# Reading a minibinder's interface with an Imm33-like protein

The target, an Imm33-like domain-containing protein from *Agrobacterium vitis*: MELLEDGRFCLGVSKAVRVLEEQISLCKKFDANLSPPSFEQLAVISDGLWEGDAVKGVRYPSPPHMSGWWLITDRYDGNTKSLKTVHIRHVTYQRPEITKYISLPFGFRFSSQDDEVWFDEKVALDR

The starting binder, 86 residues long: MKKKFKNLEELLIYIYKLLKKSKKDPEKLAAFFLKFAEKSFSPKSLKKVQKFFRKMVKKNKSKDFTYRILSSFLINLFIVPDFDFQ

Predicted complex (target, then binder):
């Protein structure tokens, strides 16, 4: 299905459903609630994200305007001043392969290179 | 609403705001989604979406789950890289 010139979607709705199935399945694997960010929420990103580098994600408890996601590459030097805040929808737009991970609740980590997901209790309790 | 949108992002922001207003009212959520789907999807894709969401809602009877499913679907609609809004 596609969005037509008269304002209907030209998008592949089947692709959007398939990604949703992946998100549900991943959360179910870890007995976790599906916890999607809202369309307007922000994520923290490091350098390398837009260049296609492998992404490691961690989801911290956060204020309502933040998704909680930090999306980091090997270019991150550990200096938080180098980090940027962007809408998470722009990150998944440019990096659609990470979209399956973003509905994992607070406390979860992923590595896109290794396709690994795990829960980190210290992250879930971060104040 | 018969509002013209410049691109997909503006459309999805608008739909998100409507979804957010309907979060605690499941009848409004269902009506909103149905109206959105009818305006936005081909008849073939509409059937697939309806079948999928009916199945998911049957498995989980929570109003919050319905909202979470629709919220996730909105982000996933935006990730199609070949979508053209030029």
């Amino acid at each position: 299905m596609e969005l037509l010139e008269d304002g209907r979607f030209c998008l592949g709705v089947s692709k959007a459903v398939r990604v949703l199935e992946e998100q549900i399945s991943l959360c179910k694997k870890f007995d976790a609630n599906l916890s999607p960010p809202s369309f307007e929420q922000l994520a923290v990103i490091s350098d390398g994200l837009w260049e296609g580098d492998a992404v490691k994600g961690v989801r911290y408890p956060s204020p309502p305007h933040m998704s909680g996601w930090w999306l980091i590459t090997d270019r991150y030097d550990g200096n938080t001043k180098s980090l940027k805040t962007v809408h998470i929808r722009h990150v998944t737009y440019q990096r659609p392969e990470i979209t399956k991970y973003i509905s994992l609740p607070f406390g979860f980590r992923f590595s896109s290179q290794d396709d690994e997901v795990w829960f980190d209790e210290k992250v879930a309790l971060d104040r | 609403m018969k509002k013209k949108f410049k691109n997909l992002e503006e459309l999805l922001i608008y739909i998100y705001k409507l979804l957010k207003k309907s979060k605690k009212d499941p009848e409004k959520l269902a009506a909103f989604f149905l109206k959105f789907a009818e305006k936005s999807f081909s008849p073939k894709s509409l059937k697939k979406v309806q079948k999928f969401f009916r199945k998911m809602v049957k498995k989980n009877k929570s109003k919050d789950f319905t909202y979470r499913i629709l919220s996730s679907f909105l982000i996933n609609l935006f990730i199609v890289p070949d979508f053209d809004f030029q």

The site centered on a target helix bearing Val13, Ala16, Val17 and Leu20, a loop running from Leu34 to Glu40, and a helical patch around Arg89. The binder's fourth helix lay across these, with its first and third helices covering the flanks. All structures and binding effects described here were computed, not measured.

## Trial 1: Position 30

With leucine in place of Ala30, in the binder's second helix, the design ranked better and became the running best. Neither residue made steady contact with the target, so the interface offered no explanation. The larger side chain may have improved packing within the binder.

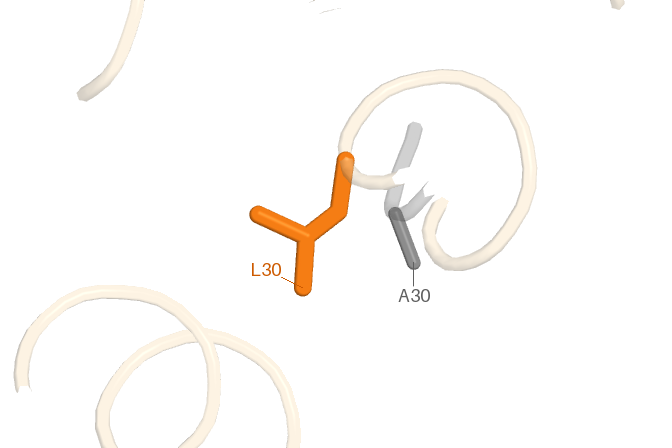
Leucine in place of Ala30, with the old side chain gray and the new one orange; target residues, blue in these close-ups, are too distant to appear. These views use one predicted model apiece and draw its polar contacts as dashes; the discussion ignores those that don't recur across predictions.

## Trial 2: Positions 11, 65 and 68

Asparagine in place of Leu11, tyrosine in place of Phe65 and valine in place of Arg68 made the design rank far worse. No reliable binding arrangement was predicted. The original residues had met the target's Met1, Leu34 (only lightly) and Pro36, respectively. Asparagine removes a hydrophobic side chain and valine is a poor helix former, but no mutation could be singled out.

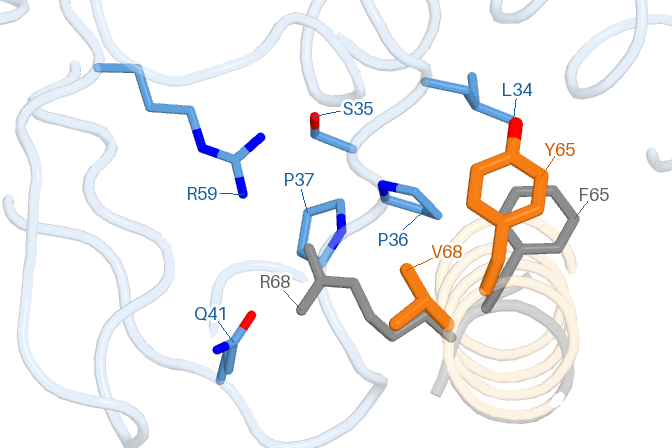
Valine at 68 and tyrosine at 65, overlaid on the earlier pose near target Leu34, Ser35, Pro36 and Pro37.

## Trial 3: Position 71

Lysine in place of Ser71, on the fourth helix, increased predicted affinity and was carried forward. Serine had only grazed the target's loop. Lysine lay against target Pro36 and Ser38 and hydrogen-bonded to the Pro36 backbone. Its long, flexible chain and terminal donor probably suited this exposed stretch of backbone.

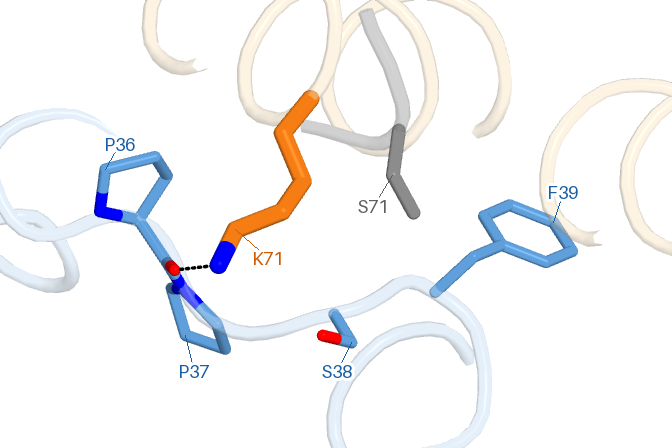
Lysine in place of Ser71, beside target Pro36, Pro37, Ser38 and Phe39.

## Trial 4: Positions 36, 73 and 83

Histidine in place of Phe36, tryptophan in place of Phe73 and threonine in place of Phe83 left the ranking about level, and were not kept. Tryptophan extended the contact from target Ala16 to Val13 and Val17, while positions 36 and 83 both lost touch with target Phe9. Gains and losses may have cancelled.

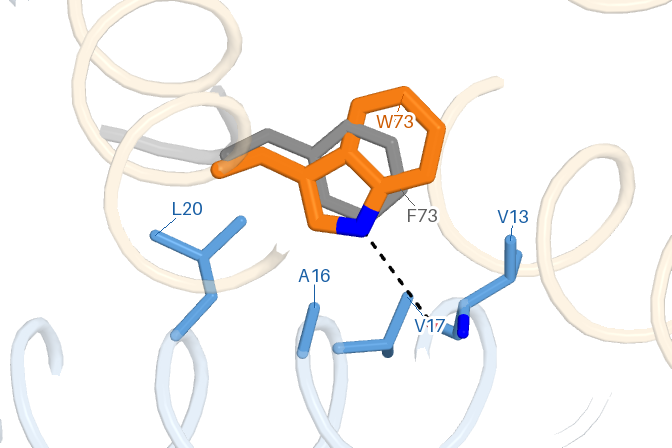
Tryptophan in place of Phe73, with target Val13, Ala16, Val17 and Leu20.

## Trial 5: Position 71

Predicted affinity decreased sharply with tryptophan in place of Lys71. The ring still met target Pro36 and Ser38, and the backbone hydrogen bond moved to Pro37. Along the helix, however, binder Ile75 lost target Ile102, and binder Asn76 lost its bond to the target's Ala16 backbone. The rigid bulk may have disturbed the helix's seating.

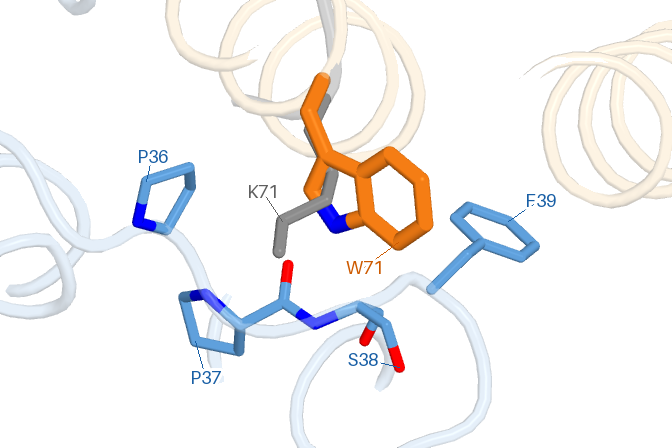
Tryptophan in place of Lys71, beside the target loop from Pro36 to Phe39.

## Trial 6: Position 83

Glycine in place of Phe83, in the binder's tail, made little difference to the ranking, so phenylalanine stayed. Packing against target Arg8 and Phe9 disappeared, while binder Phe73 picked up target Val17 and Leu20. The tail's ring appeared dispensable.

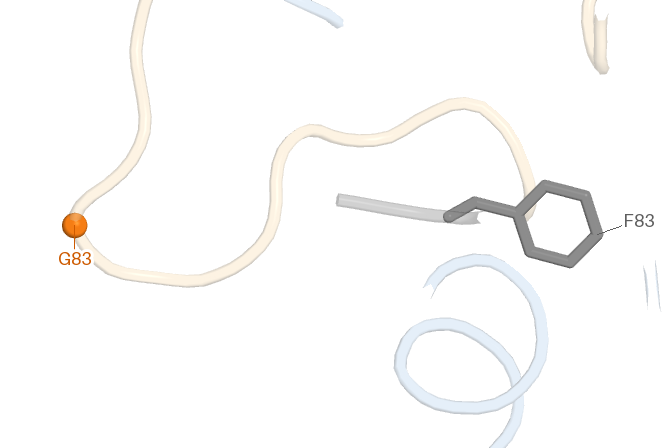
Glycine in place of Phe83, with the old binder laid onto the new pose and no target residue near enough to draw.

## Trial 7: Position 72

The design ranked far worse with tryptophan in place of Ser72. Serine had hydrogen-bonded to target Gln23 and nestled against Pro36, whereas the variant had no dependable pose. A broad, rigid ring probably could not fit between the target's helix and loop.

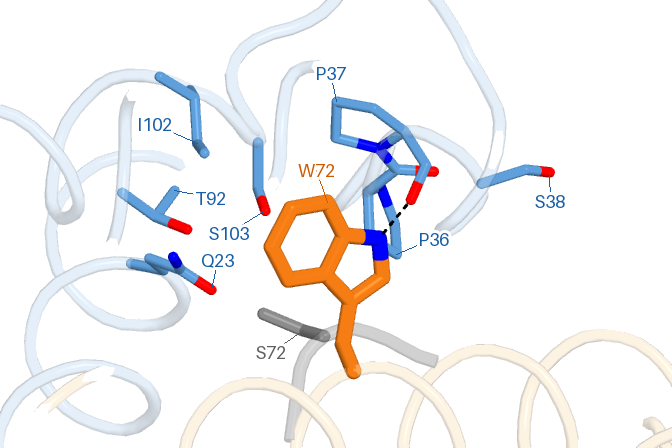
Tryptophan in place of Ser72, near target Gln23, Pro36, Ile102 and Ser103.

## Trial 8: Position 68

Leucine in place of Arg68 left predicted affinity essentially unchanged and was not adopted. Arginine's hydrogen bond to the target's Leu34 backbone vanished, but leucine preserved the contact with Pro36. This suggested that nonpolar packing could serve here without the charge.

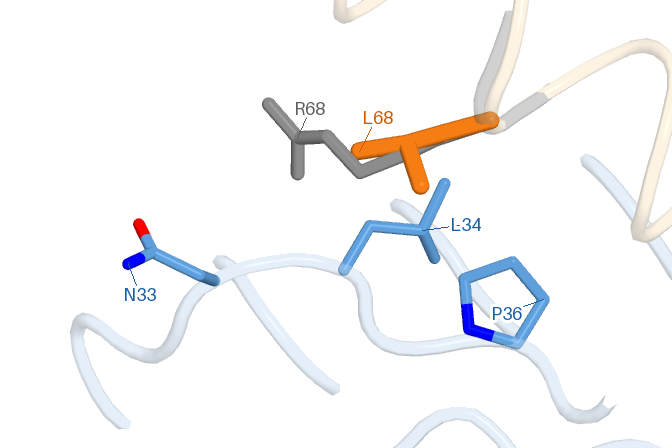
Leucine in place of Arg68, with target Asn33, Leu34 and Pro36.

## Trial 9: Positions 72, 84 and 85

Threonine in place of Ser72, alanine in place of Asp84 and lysine in place of Phe85 decreased predicted affinity. Threonine touched target Leu20 and Pro36 but lacked serine's bond to Gln23. The tail let go of target Arg8 and Phe9, and binder Glu9 lost its hydrogen bond to target His90. Any of these losses could have contributed.

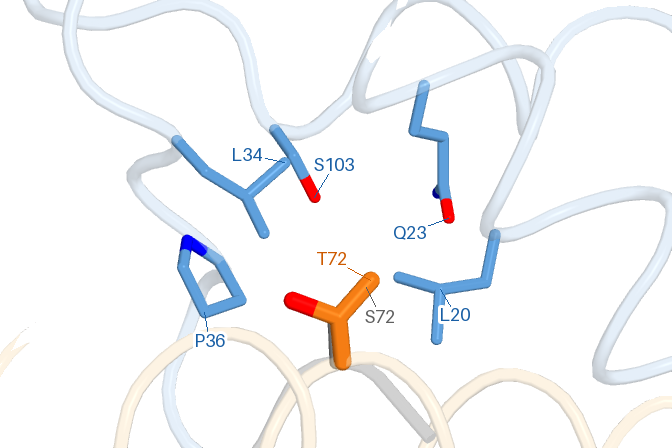
Threonine in place of Ser72, among target Leu20, Gln23, Leu34, Pro36 and Ser103.

## Trial 10: Position 18

Glutamate in place of Leu18, in the first helix, ranked better and gave a new running best. Neither side chain steadily touched the target. Elsewhere, binder Lys48 gained a hydrogen bond to target Ser14, and binder Phe73 reached target Val17. Glutamate may have suited this lysine-rich helix, but any benefit was apparently indirect.

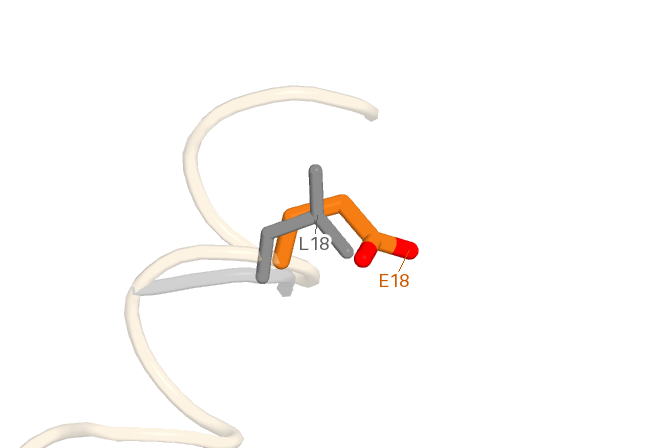
Glutamate in place of Leu18, with no target residue close enough to draw.

## Trial 11: Position 78

With tryptophan in place of Phe78, at the end of the fourth helix, the design ranked worse. Phenylalanine had sat among target Phe39, Arg89, His90 and Tyr93. Tryptophan kept Phe39 and Arg89, adding a backbone hydrogen bond to the latter, but lost His90 and Tyr93 as the binder shifted. The pocket seemed better matched to a single ring.

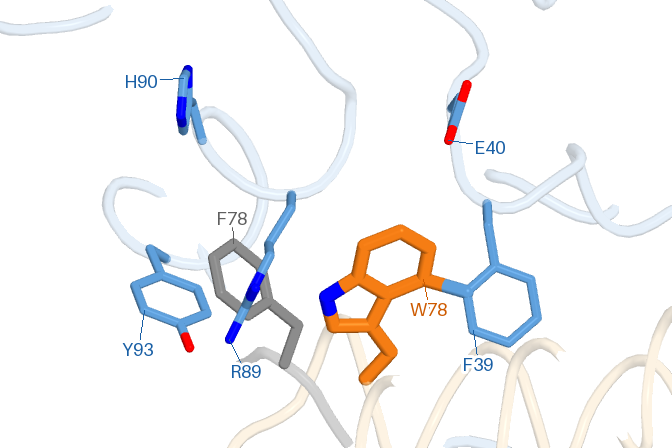
Tryptophan in place of Phe78, with target Phe39, Glu40, Arg89, His90 and Tyr93.

## Trial 12: Position 73

Lysine in place of Phe73 brought a large decrease in predicted affinity. The ring had covered target Ala16 and Val17, and without it the binder's placement became uncertain. Burying a charge against this nonpolar helix face was probably costly.

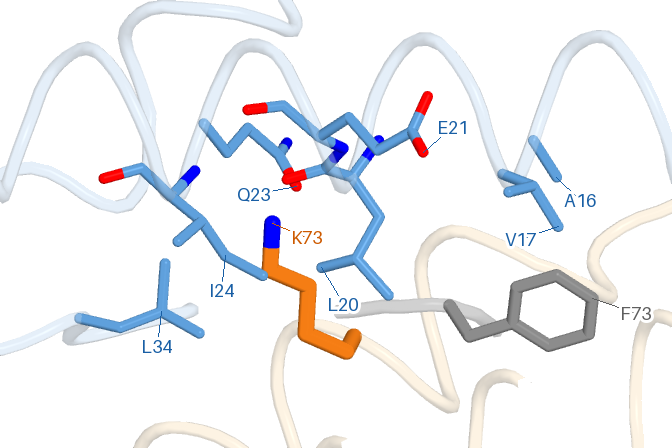
Lysine in place of Phe73, overlaid on the earlier pose near target Ala16, Val17 and Leu20.

## Trial 13: Positions 39, 50 and 68

Glutamate in place of Lys39, leucine in place of Gln50 and isoleucine in place of Arg68 increased predicted affinity, and all joined the running best. Isoleucine traded arginine's backbone hydrogen bond for packing against target Leu34, while keeping Pro36. Glutamate just brushed target Arg8, a better charge match than lysine, and Leu50 made no steady contact. The credit could not be divided, particularly since leucine at 68 had been neutral alone.

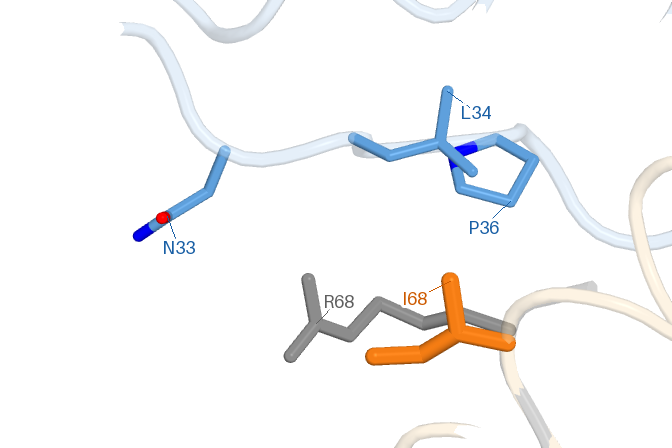
Isoleucine in place of Arg68, with target Asn33, Leu34 and Pro36.

## Trial 14: Positions 72, 78 and 79

The ranking held roughly steady with glutamine in place of Ser72, tyrosine in place of Phe78 and valine in place of Ile79, and none was kept. Glutamine reached target Leu20 and Ile102 and hydrogen-bonded to Ser103 instead of Gln23, so position 72 could evidently accommodate a longer, flexible residue. Tyrosine retained phenylalanine's partners. The shorter valine kept target Pro96 but lost Lys15, Val19 and Thr99, perhaps offsetting a gain.

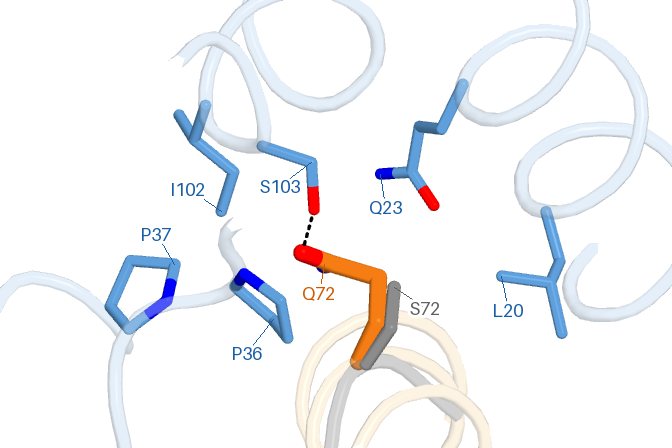
Glutamine in place of Ser72, near target Leu20, Gln23, Pro36, Ile102 and Ser103.

## Trial 15: Positions 77, 78 and 79

Phenylalanine in place of Leu77, tyrosine in place of Phe78 and valine in place of Ile79 ranked far worse. The ring at 77 spread from target Ala16 onto Phe9, Gly12 and Val13, but the binder moved. Its Ile75 lost target Ile102, and its Asn76 lost the bond to target Ala16. Tyr78 kept the old partners, while Val79 again missed target Lys15 and Val19. Crowding at 77 was the likeliest cause, although the other mutations had previously been tolerated only alongside Gln72.

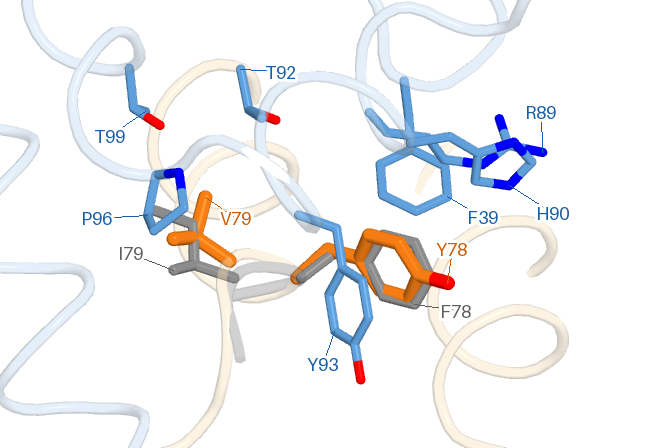
Valine at 79 and tyrosine at 78, with target Phe39, Arg89, Tyr93, Pro96 and Thr99.

## Trial 16: Position 35

Serine in place of Lys35 had no appreciable effect on predicted affinity, and lysine stayed. This second-helix position made no lasting target contact with either residue, consistent with its tolerance.

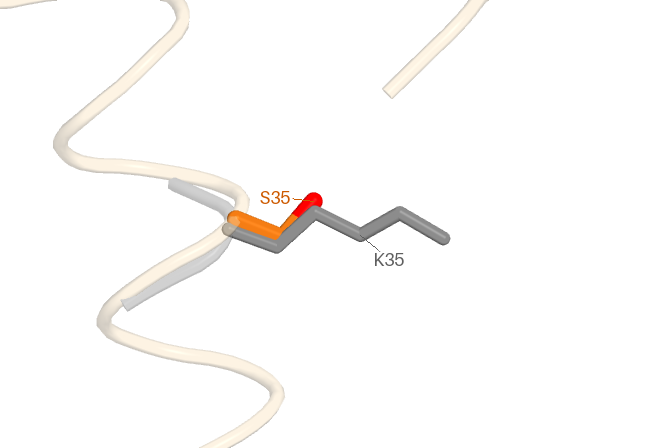
Serine in place of Lys35, with no target residue within drawing distance.

## Trial 17: Positions 12, 74 and 83

With glutamate in place of Leu12, asparagine in place of Leu74 and tyrosine in place of Phe83, predicted affinity decreased steeply. No convincing pose emerged. Leu12 had rested on target Phe39, Leu74 had skimmed the same ring, and Phe83 had touched target Met1. Since position 83 had tolerated even glycine, the polar replacements around Phe39 were the stronger suspects.

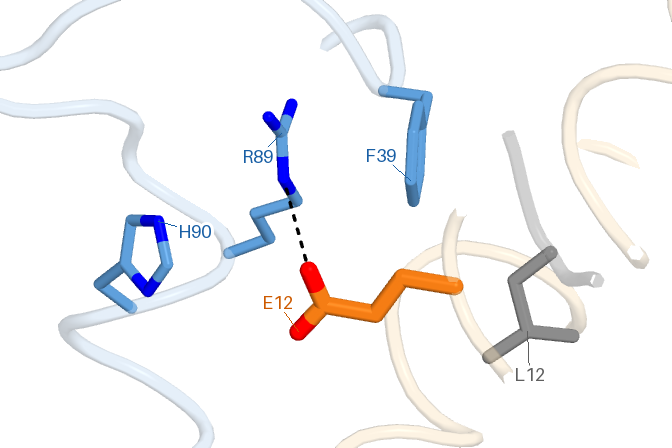
Glutamate in place of Leu12, with target Phe39, Arg89 and His90.

## Trial 18: Position 27

Arginine in place of Glu27, in the second helix, made the design rank far worse. Neither residue held a target contact, yet the pose changed: binder Glu9 and Ile13 lost their packing on target Arg89, and Ile13 also left target Phe39. Reversing the charge may have unsettled an already basic binder, but the contacts did not reveal how.

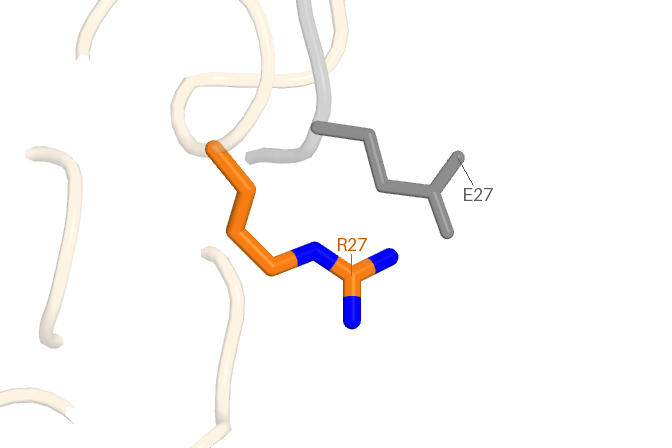
Arginine in place of Glu27, with no target residue near enough to show.

## What the target wants from a binder

The best design came from trial 13 and carried Glu18, Leu30, Glu39, Leu50, Ile68 and Lys71. It ranked far better than the start, with a confidently predicted interface.

Its sequence: MKKKFKNLEELLIYIYKELKKSKKDPEKLLAFFLKFAEESFSPKSLKKVLKFFRKMVKKNKSKDFTYIILKSFLINLFIVPDFDFQ

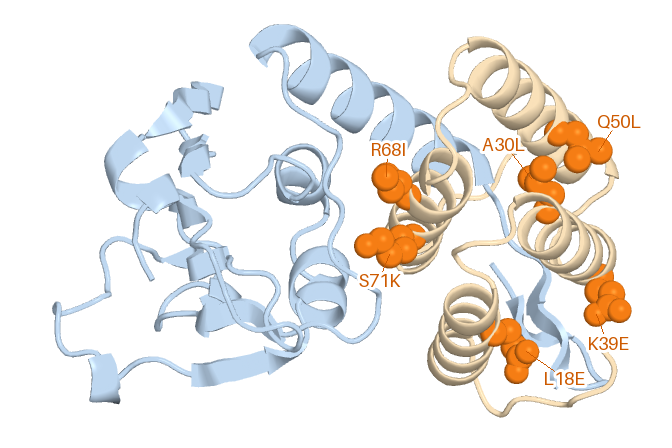
The whole final complex, with the target pale blue, the binder pale orange and side chains that differ from the start as orange spheres.

The predictions favored a closely seated fourth helix with hydrophobic anchors. These were an aromatic residue at 73 over target Ala16, Val17 and Leu20, a single ring at 78 among target Phe39, Arg89 and Tyr93, and aliphatic residues at 75, 77 and 79. Binder Leu12 and Ile13 added nonpolar cover for target Phe39, while binder Phe52 covered the target helix.

Polar contacts complemented this packing: lysine at 71 for the target's loop backbone, Ser72 and Asn76 for target Gln23, and Glu9 for target Arg89 and His90. Position 68 accepted arginine, leucine or isoleucine against target Pro36.

The predictions disfavored tryptophan at 71, 72 or 78, lysine at 73 and arginine at 27. Less certainly, they argued against extra bulk at 77 and polar replacements for the leucines around target Phe39. Extra contacts at one residue did not pay when the rest of the interface loosened, and positions away from the target, such as 18, 27 and 30, still mattered to predicted affinity.